A glutamate on a beta strand is the landmark of this site: in the starting model, aromatic, aliphatic and positively charged binder side chains all gather around it. It belongs to our target, a SnoaL-like domain protein from Jannaschia, and the binder is a nanobody of 117 residues.

Target sequence: MTDTDTNTAAAALRAEVAAWMGALDGGDLEGVLACCHDDIVLANAGSPTDRGLGTMRECYAPRIADFDIRSGWDEETLVVHGGTGVVVGRYAVSMTPKDGGEIREIAGRVALTCVRGADGRWRMLADVDNT

Starting nanobody: QVQLVESGGGLVQPGGSLRLSCAASRSITFFNVMGWYRQAPGKERESVASHYVRDATKYADSVKGRFTISRDNAKNTVYLQMNSLKPEDTAVYYCTTRKILDEEPSWGQGTQVTVSS

Folding the sequences together gives this model.
Amino acid sequence: MTDTDTNTAAAALRAEVAAWMGALDGGDLEGVLACCHDDIVLANAGSPTDRGLGTMRECYAPRIADFDIRSGWDEETLVVHGGTGVVVGRYAVSMTPKDGGEIREIAGRVALTCVRGADGRWRMLADVDNT
Amino acid sequence: QVQLVESGGGLVQPGGSLRLSCAASRSITFFNVMGWYRQAPGKERESVASHYVRDATKYADSVKGRFTISRDNAKNTVYLQMNSLKPEDTAVYYCTTRKILDEEPSWGQGTQVTVSS
């Protein structure tokens, strides 16, 4: 892979991560799911490892329904190797209850493993984080 | 260790306005939760306004609609615009910062706001 091909693939991967964050902030559950591979693995701090788009829907639907979500992202590293990409970054989320109440804070470091499909689109296959 | 310096306090009549500024000695980012607290004589320190990630904000009920917190990360500065001031807003106002999820904030030295005829 040439430096130009790698840069193009990296830019597309970076854009997909941004699209995921944007869908979350916009309360767009279907947009969140569209960024995910059907077999996505969730291994988030404090939670059991789980799999699949159904798990993603169960995880995010209540958050989107009950909270206004604002997220920030600071990319630390991005690696592309063929059809596989890894993005590591720090994130911060403020979740403001729609019915009033205390803002909830979430933050941590996440490693996202992404794969490029036959359609050329990157999709998240693993979302592993810690605090 | 970030240092915070408040300014803009003073004496103002009821119904008036003041804008408080808080300059930080280091860069502030979206990972910083910025806040304003106040303490009136004989009372406990109370949260007035907080500014979280991507302009998520929270206000004490007593100041909603009258006070606005904002920040300018390029200037390492957070502001509190105080409108329709009342005598009960009289207090020393403190700026704070902490990283998100941290419990130990850094505090400024405070600036006096007095609302009196």
């Amino acid at each position: 892979m040439t430096d130009t091909d790698t840069n193009t693939a990296a830019a597309a991967l970076r854009a997909e991560v941004a699209a995921w964050m944007g869908a979350l902030d916009g309360g767009d559950l279907e947009g969140v799911l569209a960024c995910c591979h059907d077999d996505i693995v969730l291994a988030n701090a404090g939670s059991p490892t789980d799999r699949g788009l159904g798990t993603m829907r169960e995880c995010y639907a209540p958050r989107i329904a009950d909270f206004d979500i604002r997220s920030g992202w600071d990319e630390e590293t991005l690696v592309v190797h063929g059809g596989t990409g890894v993005v590591v970054g720090r994130y911060a989320v403020s979740m403001t209850p729609k019915d009033g109440g205390e803002i909830r804070e979430i933050a941590g470091r996440v490693a996202l493993t992404c794969v490029r499909g036959a359609d050329g689109r990157w999709r998240m296959l693993a979302d592993v984080d810690n605090t | 260790q970030v240092q915070l310096v408040e300014s803009g306090g003073g004496l103002v009549q009821p119904g008036g306005s003041l804008r408080l500024s808080c300059a930080a000695s280091r860069s502030i980012t979206f990972f910083n939760v910025m806040g304003w607290y106040r303490q009136a004589p004989g009372k406990e320190r109370e949260s007035v306004a907080s500014h979280y990630v991507r302009d998520a904000t929270k206000y004490a009920d007593s100041v909603k609609g009258r006070f606005t917190i904002s920040r300018d990360n390029a200037k390492n500065t957070v502001y509190l615009q105080m409108n329709s001031l009342k005598p009960e807003d009289t207090a020393v106002y403190y700026c704070t910062t902490r990283k998100i999820l941290d419990e130990e904030p850094s505090w400024g030295q405070g600036t006096q706001v007095t609302v009196s005829s």

All structures and binding effects here come from a computer model, not from measurement. Residues are numbered sequentially along each chain, rather than by an antibody scheme. The nanobody meets the target through its loops CDR1, CDR2 and CDR3, and each round changes the best design so far and is judged against it.

## Round 1: position 54

Is changing Arg54 to Lys, in CDR2, an improvement on the starting design?

Prediction: Yes, an improvement. Lysine keeps the salt bridge to the target's Asp25, the packing against Arg70 and the hydrogen bond to the Ser71 backbone. A backbone hydrogen bond to Arg70 goes, while the binder's Val53 gains contact with the target's Ser94. Perhaps the slimmer cation lets the loop settle better. Lys54 is carried forward.

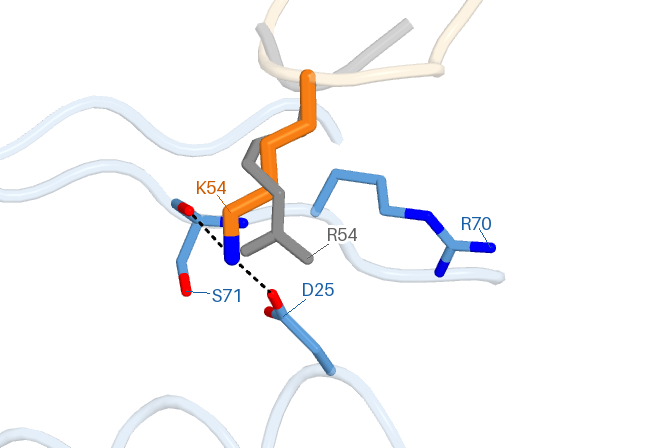
Arg54 to Lys, with the old side chain gray, the new one orange, and the target's Asp25, Arg70 and Ser71 blue. Each close-up shows one of several predicted models, with close polar atoms joined by dashes; the text counts only contacts that most of the models share.

## Round 2: position 53

What would you expect from changing Val53 to Ile, next door in CDR2?

Prediction: Expect weaker binding. Both side chains lie against the target's Arg70, Ser71 and Ala92. Isoleucine reaches Val93 but gives up both packing and a backbone hydrogen bond with Ser94, apparently a poor trade in this setting. Val53 stays.

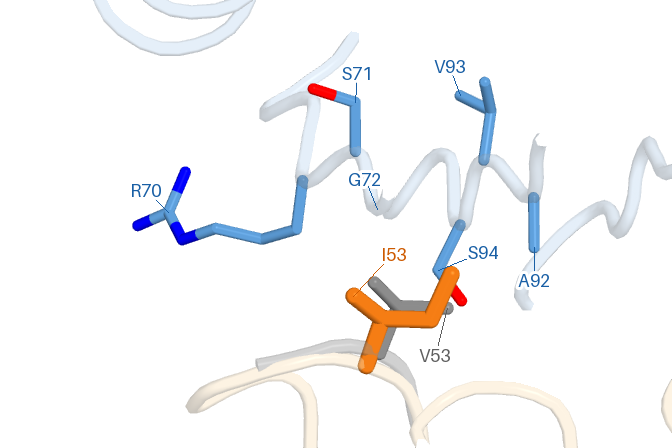
Val53 to Ile, beside the target's Arg70, Ser71, Ala92, Val93 and Ser94.

## Round 3: position 55

Does changing Asp55 to Asn, in CDR2, help or hurt binding?

Prediction: It hurts badly. Aspartate rests against the target's Arg70 and forms a salt bridge with it; neutral asparagine finds no lasting contact. The binder's Ala56 also leaves Arg70, and Val53 loses its backbone hydrogen bond to the target's Ser94. The charge pair probably steadies this whole stretch, so Asp55 stays.

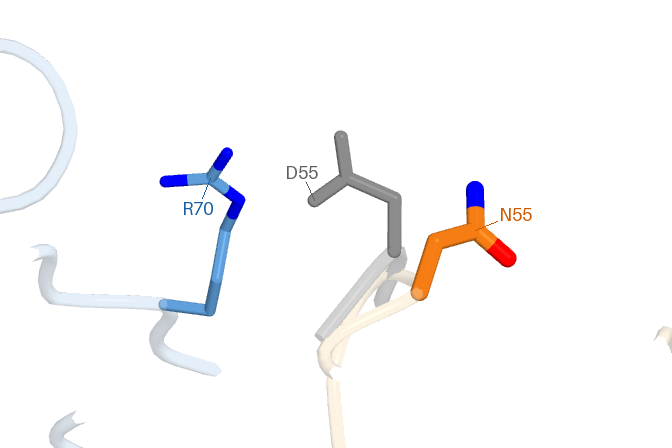
Asp55 to Asn, beside the target's Arg70.

## Round 4: position 54

Would changing Lys54 to Asn improve on the best design so far?

Prediction: No, a long step backward. The model cannot place this variant reliably, so we have no new contacts to read. Arginine and lysine both pair with the target's Asp25, and asparagine presumably lacks the reach and charge to do so. We keep Lys54.

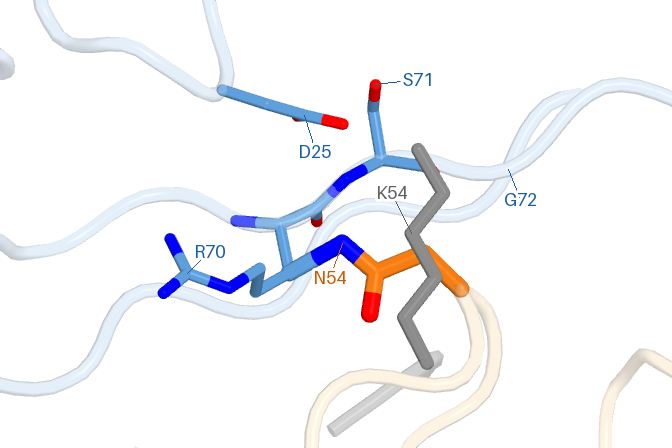
Lys54 to Asn, near the target's Asp25, Arg70, Ser71 and Gly72.

## Round 5: position 52

What should happen if we change Tyr52 to Leu, in CDR2?

Prediction: Weaker binding, most likely. Tyrosine spans the target's Ile103 and Glu105, whereas leucine touches only Ile103. The binder's Val53 and Lys58 pick up packing on the target's Val93 and Ile103, respectively, but that seems too little to replace the broad ring. Tyr52 stays.

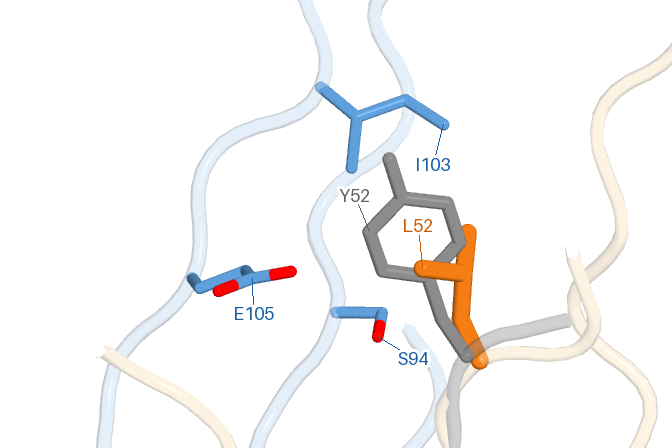
Tyr52 to Leu, with the target's Ser94, Ile103 and Glu105.

## Round 6: position 31

Does changing Phe31 to Trp, in CDR1, hurt or help?

Prediction: Neither. Both rings lie on the target's Arg90, Tyr91 and Ala92. Tryptophan, whose ring carries an NH group, adds a hydrogen bond to Asp74, which may only repay the cost of taking those groups out of water. The change is not kept.

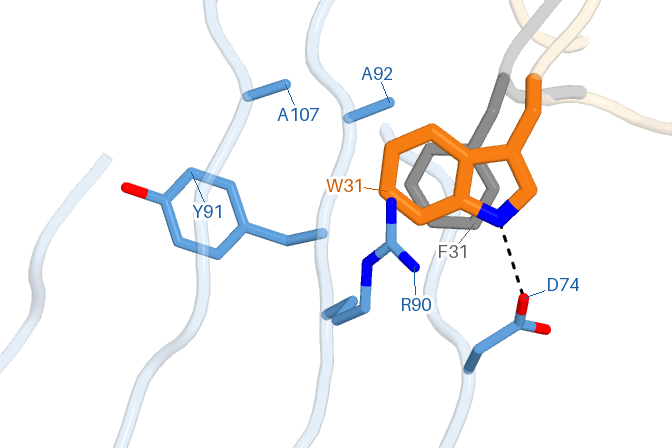
Phe31 to Trp, with the target's Asp74, Arg90, Tyr91 and Ala92.

## Round 7: position 101

Is changing Leu101 to Phe, in CDR3, an improvement?

Prediction: No, a large setback. Leucine nestles against the target's Glu105 and Ala107, and its backbone hydrogen-bonds to Glu105. With phenylalanine, no trustworthy arrangement emerges. The rigid ring may not fit where the backbone approaches so closely. Leu101 remains.

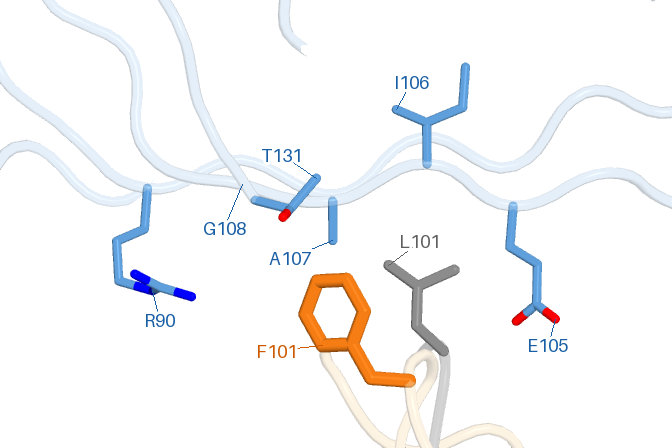
Leu101 to Phe, near the target's Glu105, Ile106 and Ala107.

## Round 8: position 98

What would you expect from changing Arg98 to Asn, in CDR3?

Prediction: Expect much weaker binding. Arginine forms a salt bridge with the target's Glu105, our landmark glutamate. The variant's position on the target is uncertain, plausibly because a short, neutral amide cannot replace that charge pair. Arg98 stays.

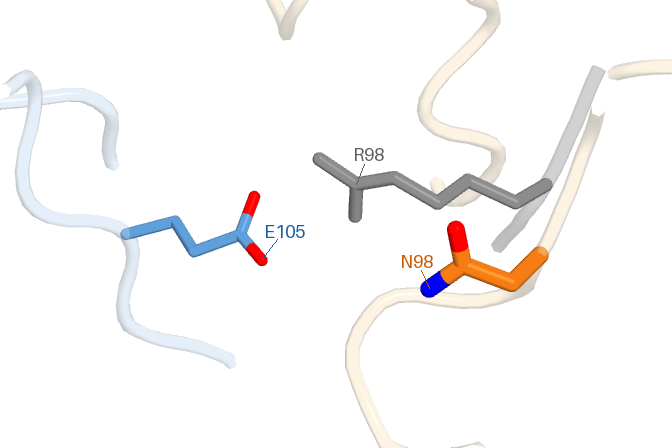
Arg98 to Asn, opposite the target's Glu105.

## Round 9: positions 30, 33 and 58

Taken together, do Phe30 to Ile and Val33 to Arg in CDR1, and Lys58 to Tyr in CDR2, help or hurt?

Prediction: They hurt greatly. Beforehand, Phe30 covers the target's Gly72, Trp73, Asp74 and Ala92, and Val33 just grazes its Glu105. Lys58 hydrogen-bonds to the target's Gly101 backbone and pairs with Glu102. The variant cannot be placed with confidence, and we cannot single out a culprit. None is kept.

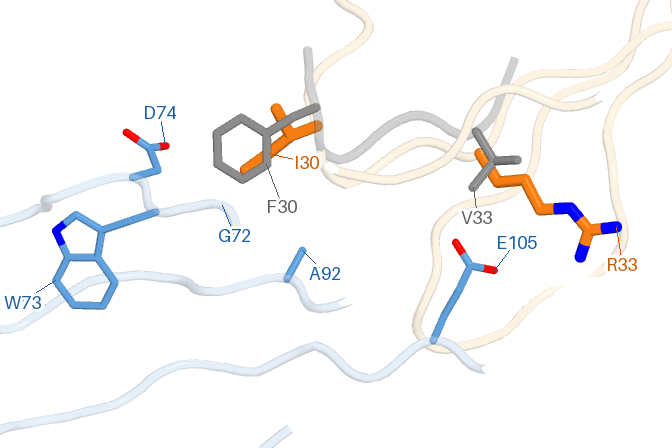
Phe30 to Ile and Val33 to Arg, with the target's Gly72, Trp73, Asp74, Ala92 and Glu105.

## Round 10: position 100

Would changing Ile100 to Arg, in CDR3, give a better design?

Prediction: No, a far worse one. Isoleucine sits against the target's Ala92 and Glu105. Arginine could in principle pair with that glutamate, yet the model finds no convincing complex. This spot probably prefers a nonpolar side chain. Ile100 stays.

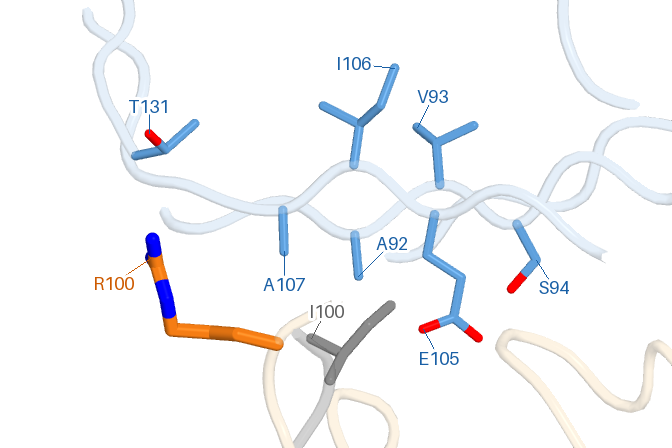
Ile100 to Arg, near the target's Ala92, Val93, Glu105 and Ala107.

## Round 11: positions 31, 53 and 100

What would you expect from Phe31 to Trp, Val53 to Ile and Ile100 to Phe, all at once?

Prediction: Expect much stronger binding. Trp31 keeps the old ring's contacts, hydrogen-bonds to the target's Asp74 and reaches Ala107. Ile53 again trades the target's Ser94 for Val93. Phe100 retains the target's Ala92 and Glu105 and adds Val93, Ile106 and Ala107.

Alone, Trp31 makes little difference and Ile53 is unfavorable. The larger side chains may fit together around the target's small Ala92, but this round cannot divide the credit. All three are carried forward.

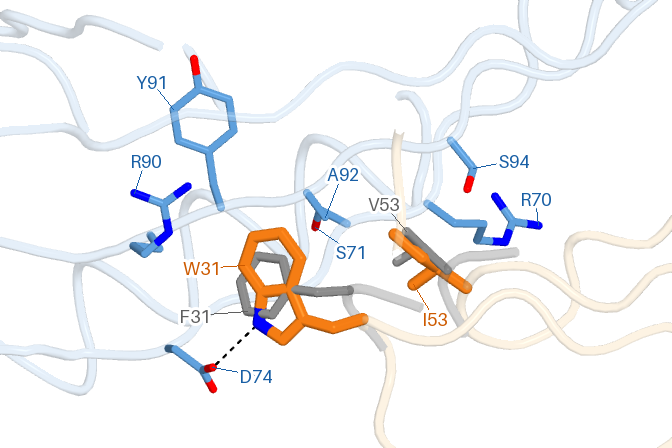
Val53 to Ile and Phe31 to Trp, with the target's Arg70, Asp74, Arg90, Ala92 and Ser94.

## Round 12: positions 54, 55 and 100

Do Lys54 to Asn, Asp55 to Tyr and Phe100 to Asn jointly help or hurt?

Prediction: They hurt severely. The charges that pair with the target's Asp25 and Arg70 are removed, along with the ring over Ala92, and the model settles on no reliable complex. Asn54 is damaging alone in round 4, so it may suffice here. All three are dropped.

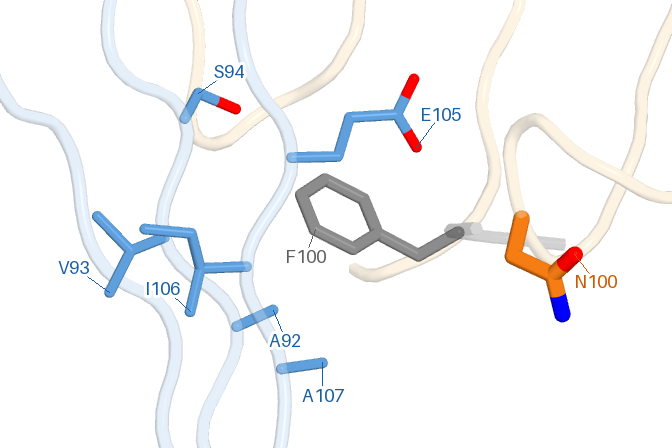
Phe100 to Asn, laid onto the earlier design's pose, near the target's Ala92, Val93 and Glu105.

## Round 13: position 100

Is changing Phe100 to Trp an improvement?

Prediction: No, a big step backward. Phenylalanine lies across the target strands carrying Ala92 and Glu105; with tryptophan, the binding geometry is unresolved. Since isoleucine and phenylalanine both fit, the double ring may simply be too large. Phe100 stays.

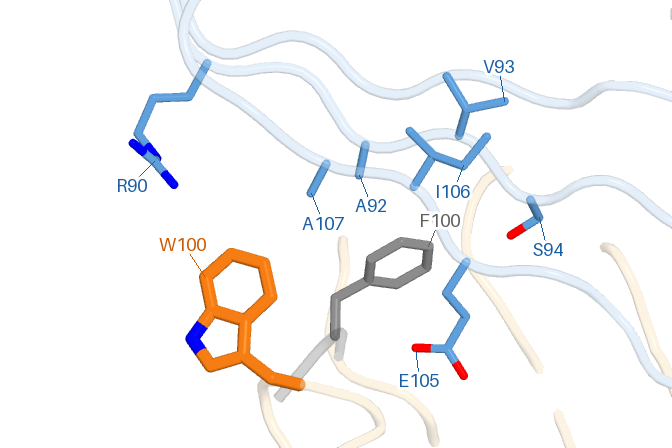
Phe100 to Trp, overlaid on the earlier design's pose, with the target's Arg90, Ala92, Glu105 and Ala107.

## Round 14: positions 30, 100 and 101

What should follow from Phe30 to Leu, Phe100 to Ile and Leu101 to Gln?

Prediction: Much weaker binding, probably. Leu30 touches only the target's Gly72, and Ile100 only its Ala92 and Glu105. The binder's Trp31 loses its hydrogen bond to the target's Asp74 and its contact with Ala107. Gln101 adds hydrogen bonds to the target backbone at Glu105 and Ala107, plus contact with Ile106, but these apparently cannot offset the losses. None is kept.

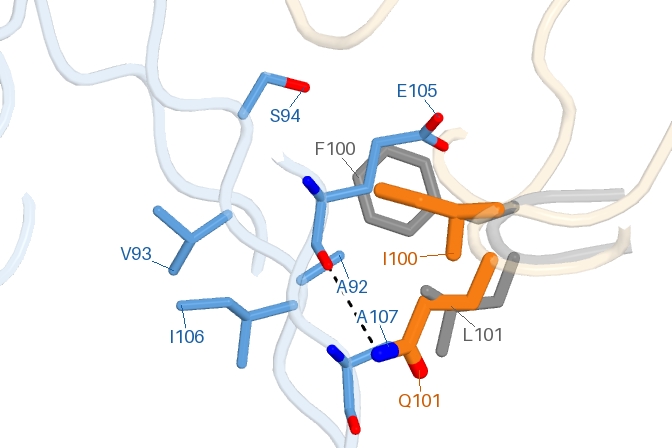
Phe100 to Ile and Leu101 to Gln, beside the target's Ala92, Glu105, Ile106 and Ala107.

## Round 15: position 98

Does changing Arg98 to Thr hurt or help?

Prediction: It hurts a great deal. Threonine cannot make the salt bridge to the target's Glu105, and the variant has no dependable placement. Asparagine fares similarly, which suggests a need for length and positive charge. Arg98 remains.

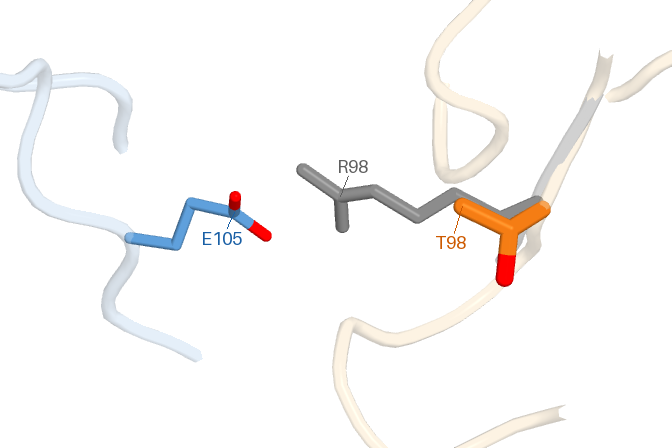
Arg98 to Thr, laid onto the earlier design's pose, opposite the target's Glu105.

## Round 16: positions 52, 53 and 101

Would Tyr52 to Thr, Ile53 to Trp and Leu101 to His improve on the best design so far?

Prediction: No, a major step backward. The changes remove the ring over the target's Ile103 and Glu105, add bulk beside Arg70 and Ala92, and put a polar ring near Ala107. Any of these could be responsible, and the modelled complex is too uncertain to tell us which. All are dropped.

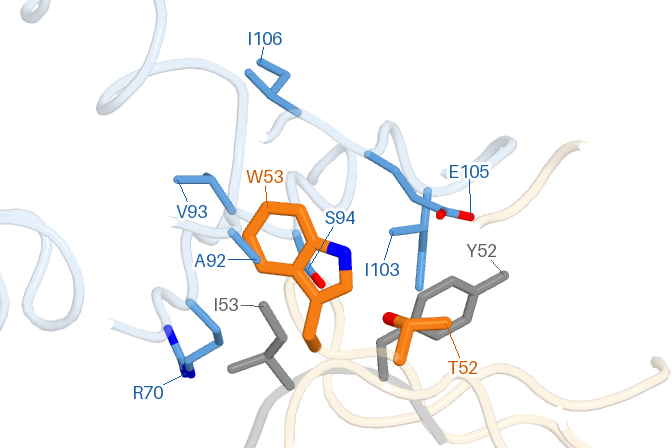
Ile53 to Trp and Tyr52 to Thr, overlaid on the earlier design's pose, with the target's Arg70, Ala92, Ile103 and Glu105.

## Round 17: position 30

What would you expect from changing Phe30 to Asn?

Prediction: Expect much weaker binding. Asparagine keeps no stable hold on the target's Gly72, Trp73, Asp74 or Ala92. The binder's Trp31 now leans on the first three, losing its hydrogen bond to Asp74 and its contact with the target's Ala107. Phe30 therefore seems both to cover this patch and to position its neighbor. It stays.

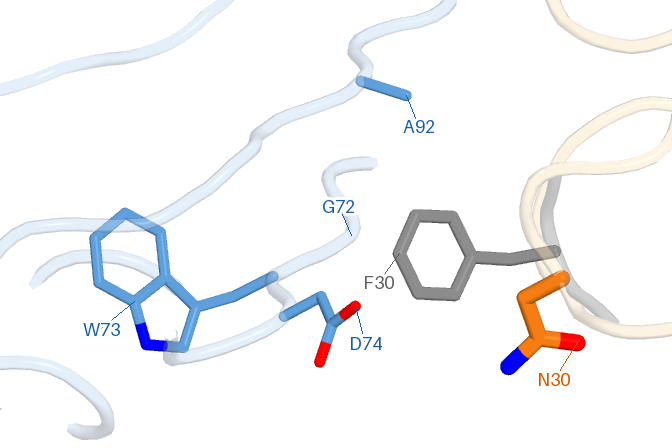
Phe30 to Asn, with the target's Gly72, Trp73, Asp74 and Ala92.

## Round 18: position 100

Does changing Phe100 to Ile, on its own, help or hurt?

Prediction: Neither. Isoleucine keeps the target's Ala92 and Glu105 and gives up Val93, Ile106 and Ala107, at little apparent cost. The gain in round 11 thus probably owes more to Trp31 and Ile53 together, though the contacts do not fully explain why. Likewise, the loss in round 14 probably involves Leu30, Gln101 or both. Phe100 is retained.

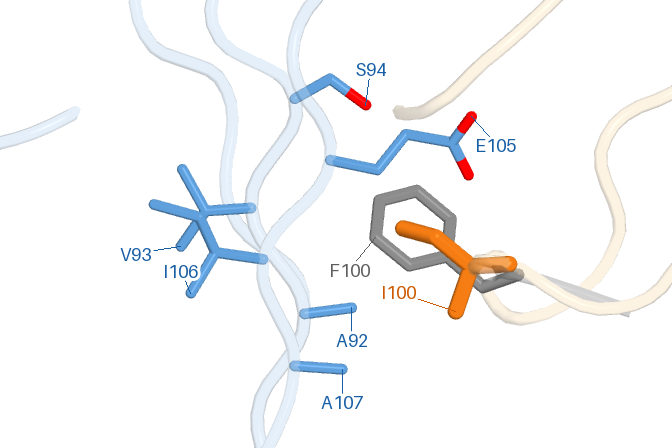
Phe100 to Ile, beside the target's Ala92, Val93, Glu105, Ile106 and Ala107.

## What this target wants

The best design overall comes from round 11 and carries Phe31 to Trp, Val53 to Ile, Arg54 to Lys and Ile100 to Phe. It is predicted to bind far better than the start, with moderate confidence in its modelled interface.

Final nanobody: QVQLVESGGGLVQPGGSLRLSCAASRSITFWNVMGWYRQAPGKERESVASHYIKDATKYADSVKGRFTISRDNAKNTVYLQMNSLKPEDTAVYYCTTRKFLDEEPSWGQGTQVTVSS

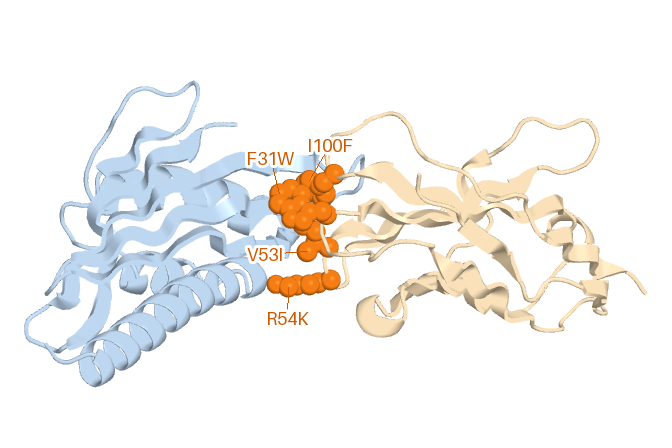
The whole final complex, with the target pale blue, the binder pale orange, and side chains that differ from the start as orange spheres.

The predictions favor a binder that matches the target's charges: Lys54 for its Asp25, Asp55 for its Arg70 and Arg98 for its Glu105. Arginine also serves at 54, though less well, and every neutral replacement tried at these positions fares far worse.

They also favor close packing across the target's strands, with aromatic rings at binder positions 30, 31 and 52, leucine at 101, and isoleucine or phenylalanine at 100. Trp31 and Ile53 appear to be favored as a pair, although neither helps alone.

By these predictions, avoid shrinking the rings at 30 and 52, placing arginine or tryptophan at 100, or putting phenylalanine at 101. Nor should you count on an added hydrogen bond or wider contact to help, since its computed value can depend on the side chains around it.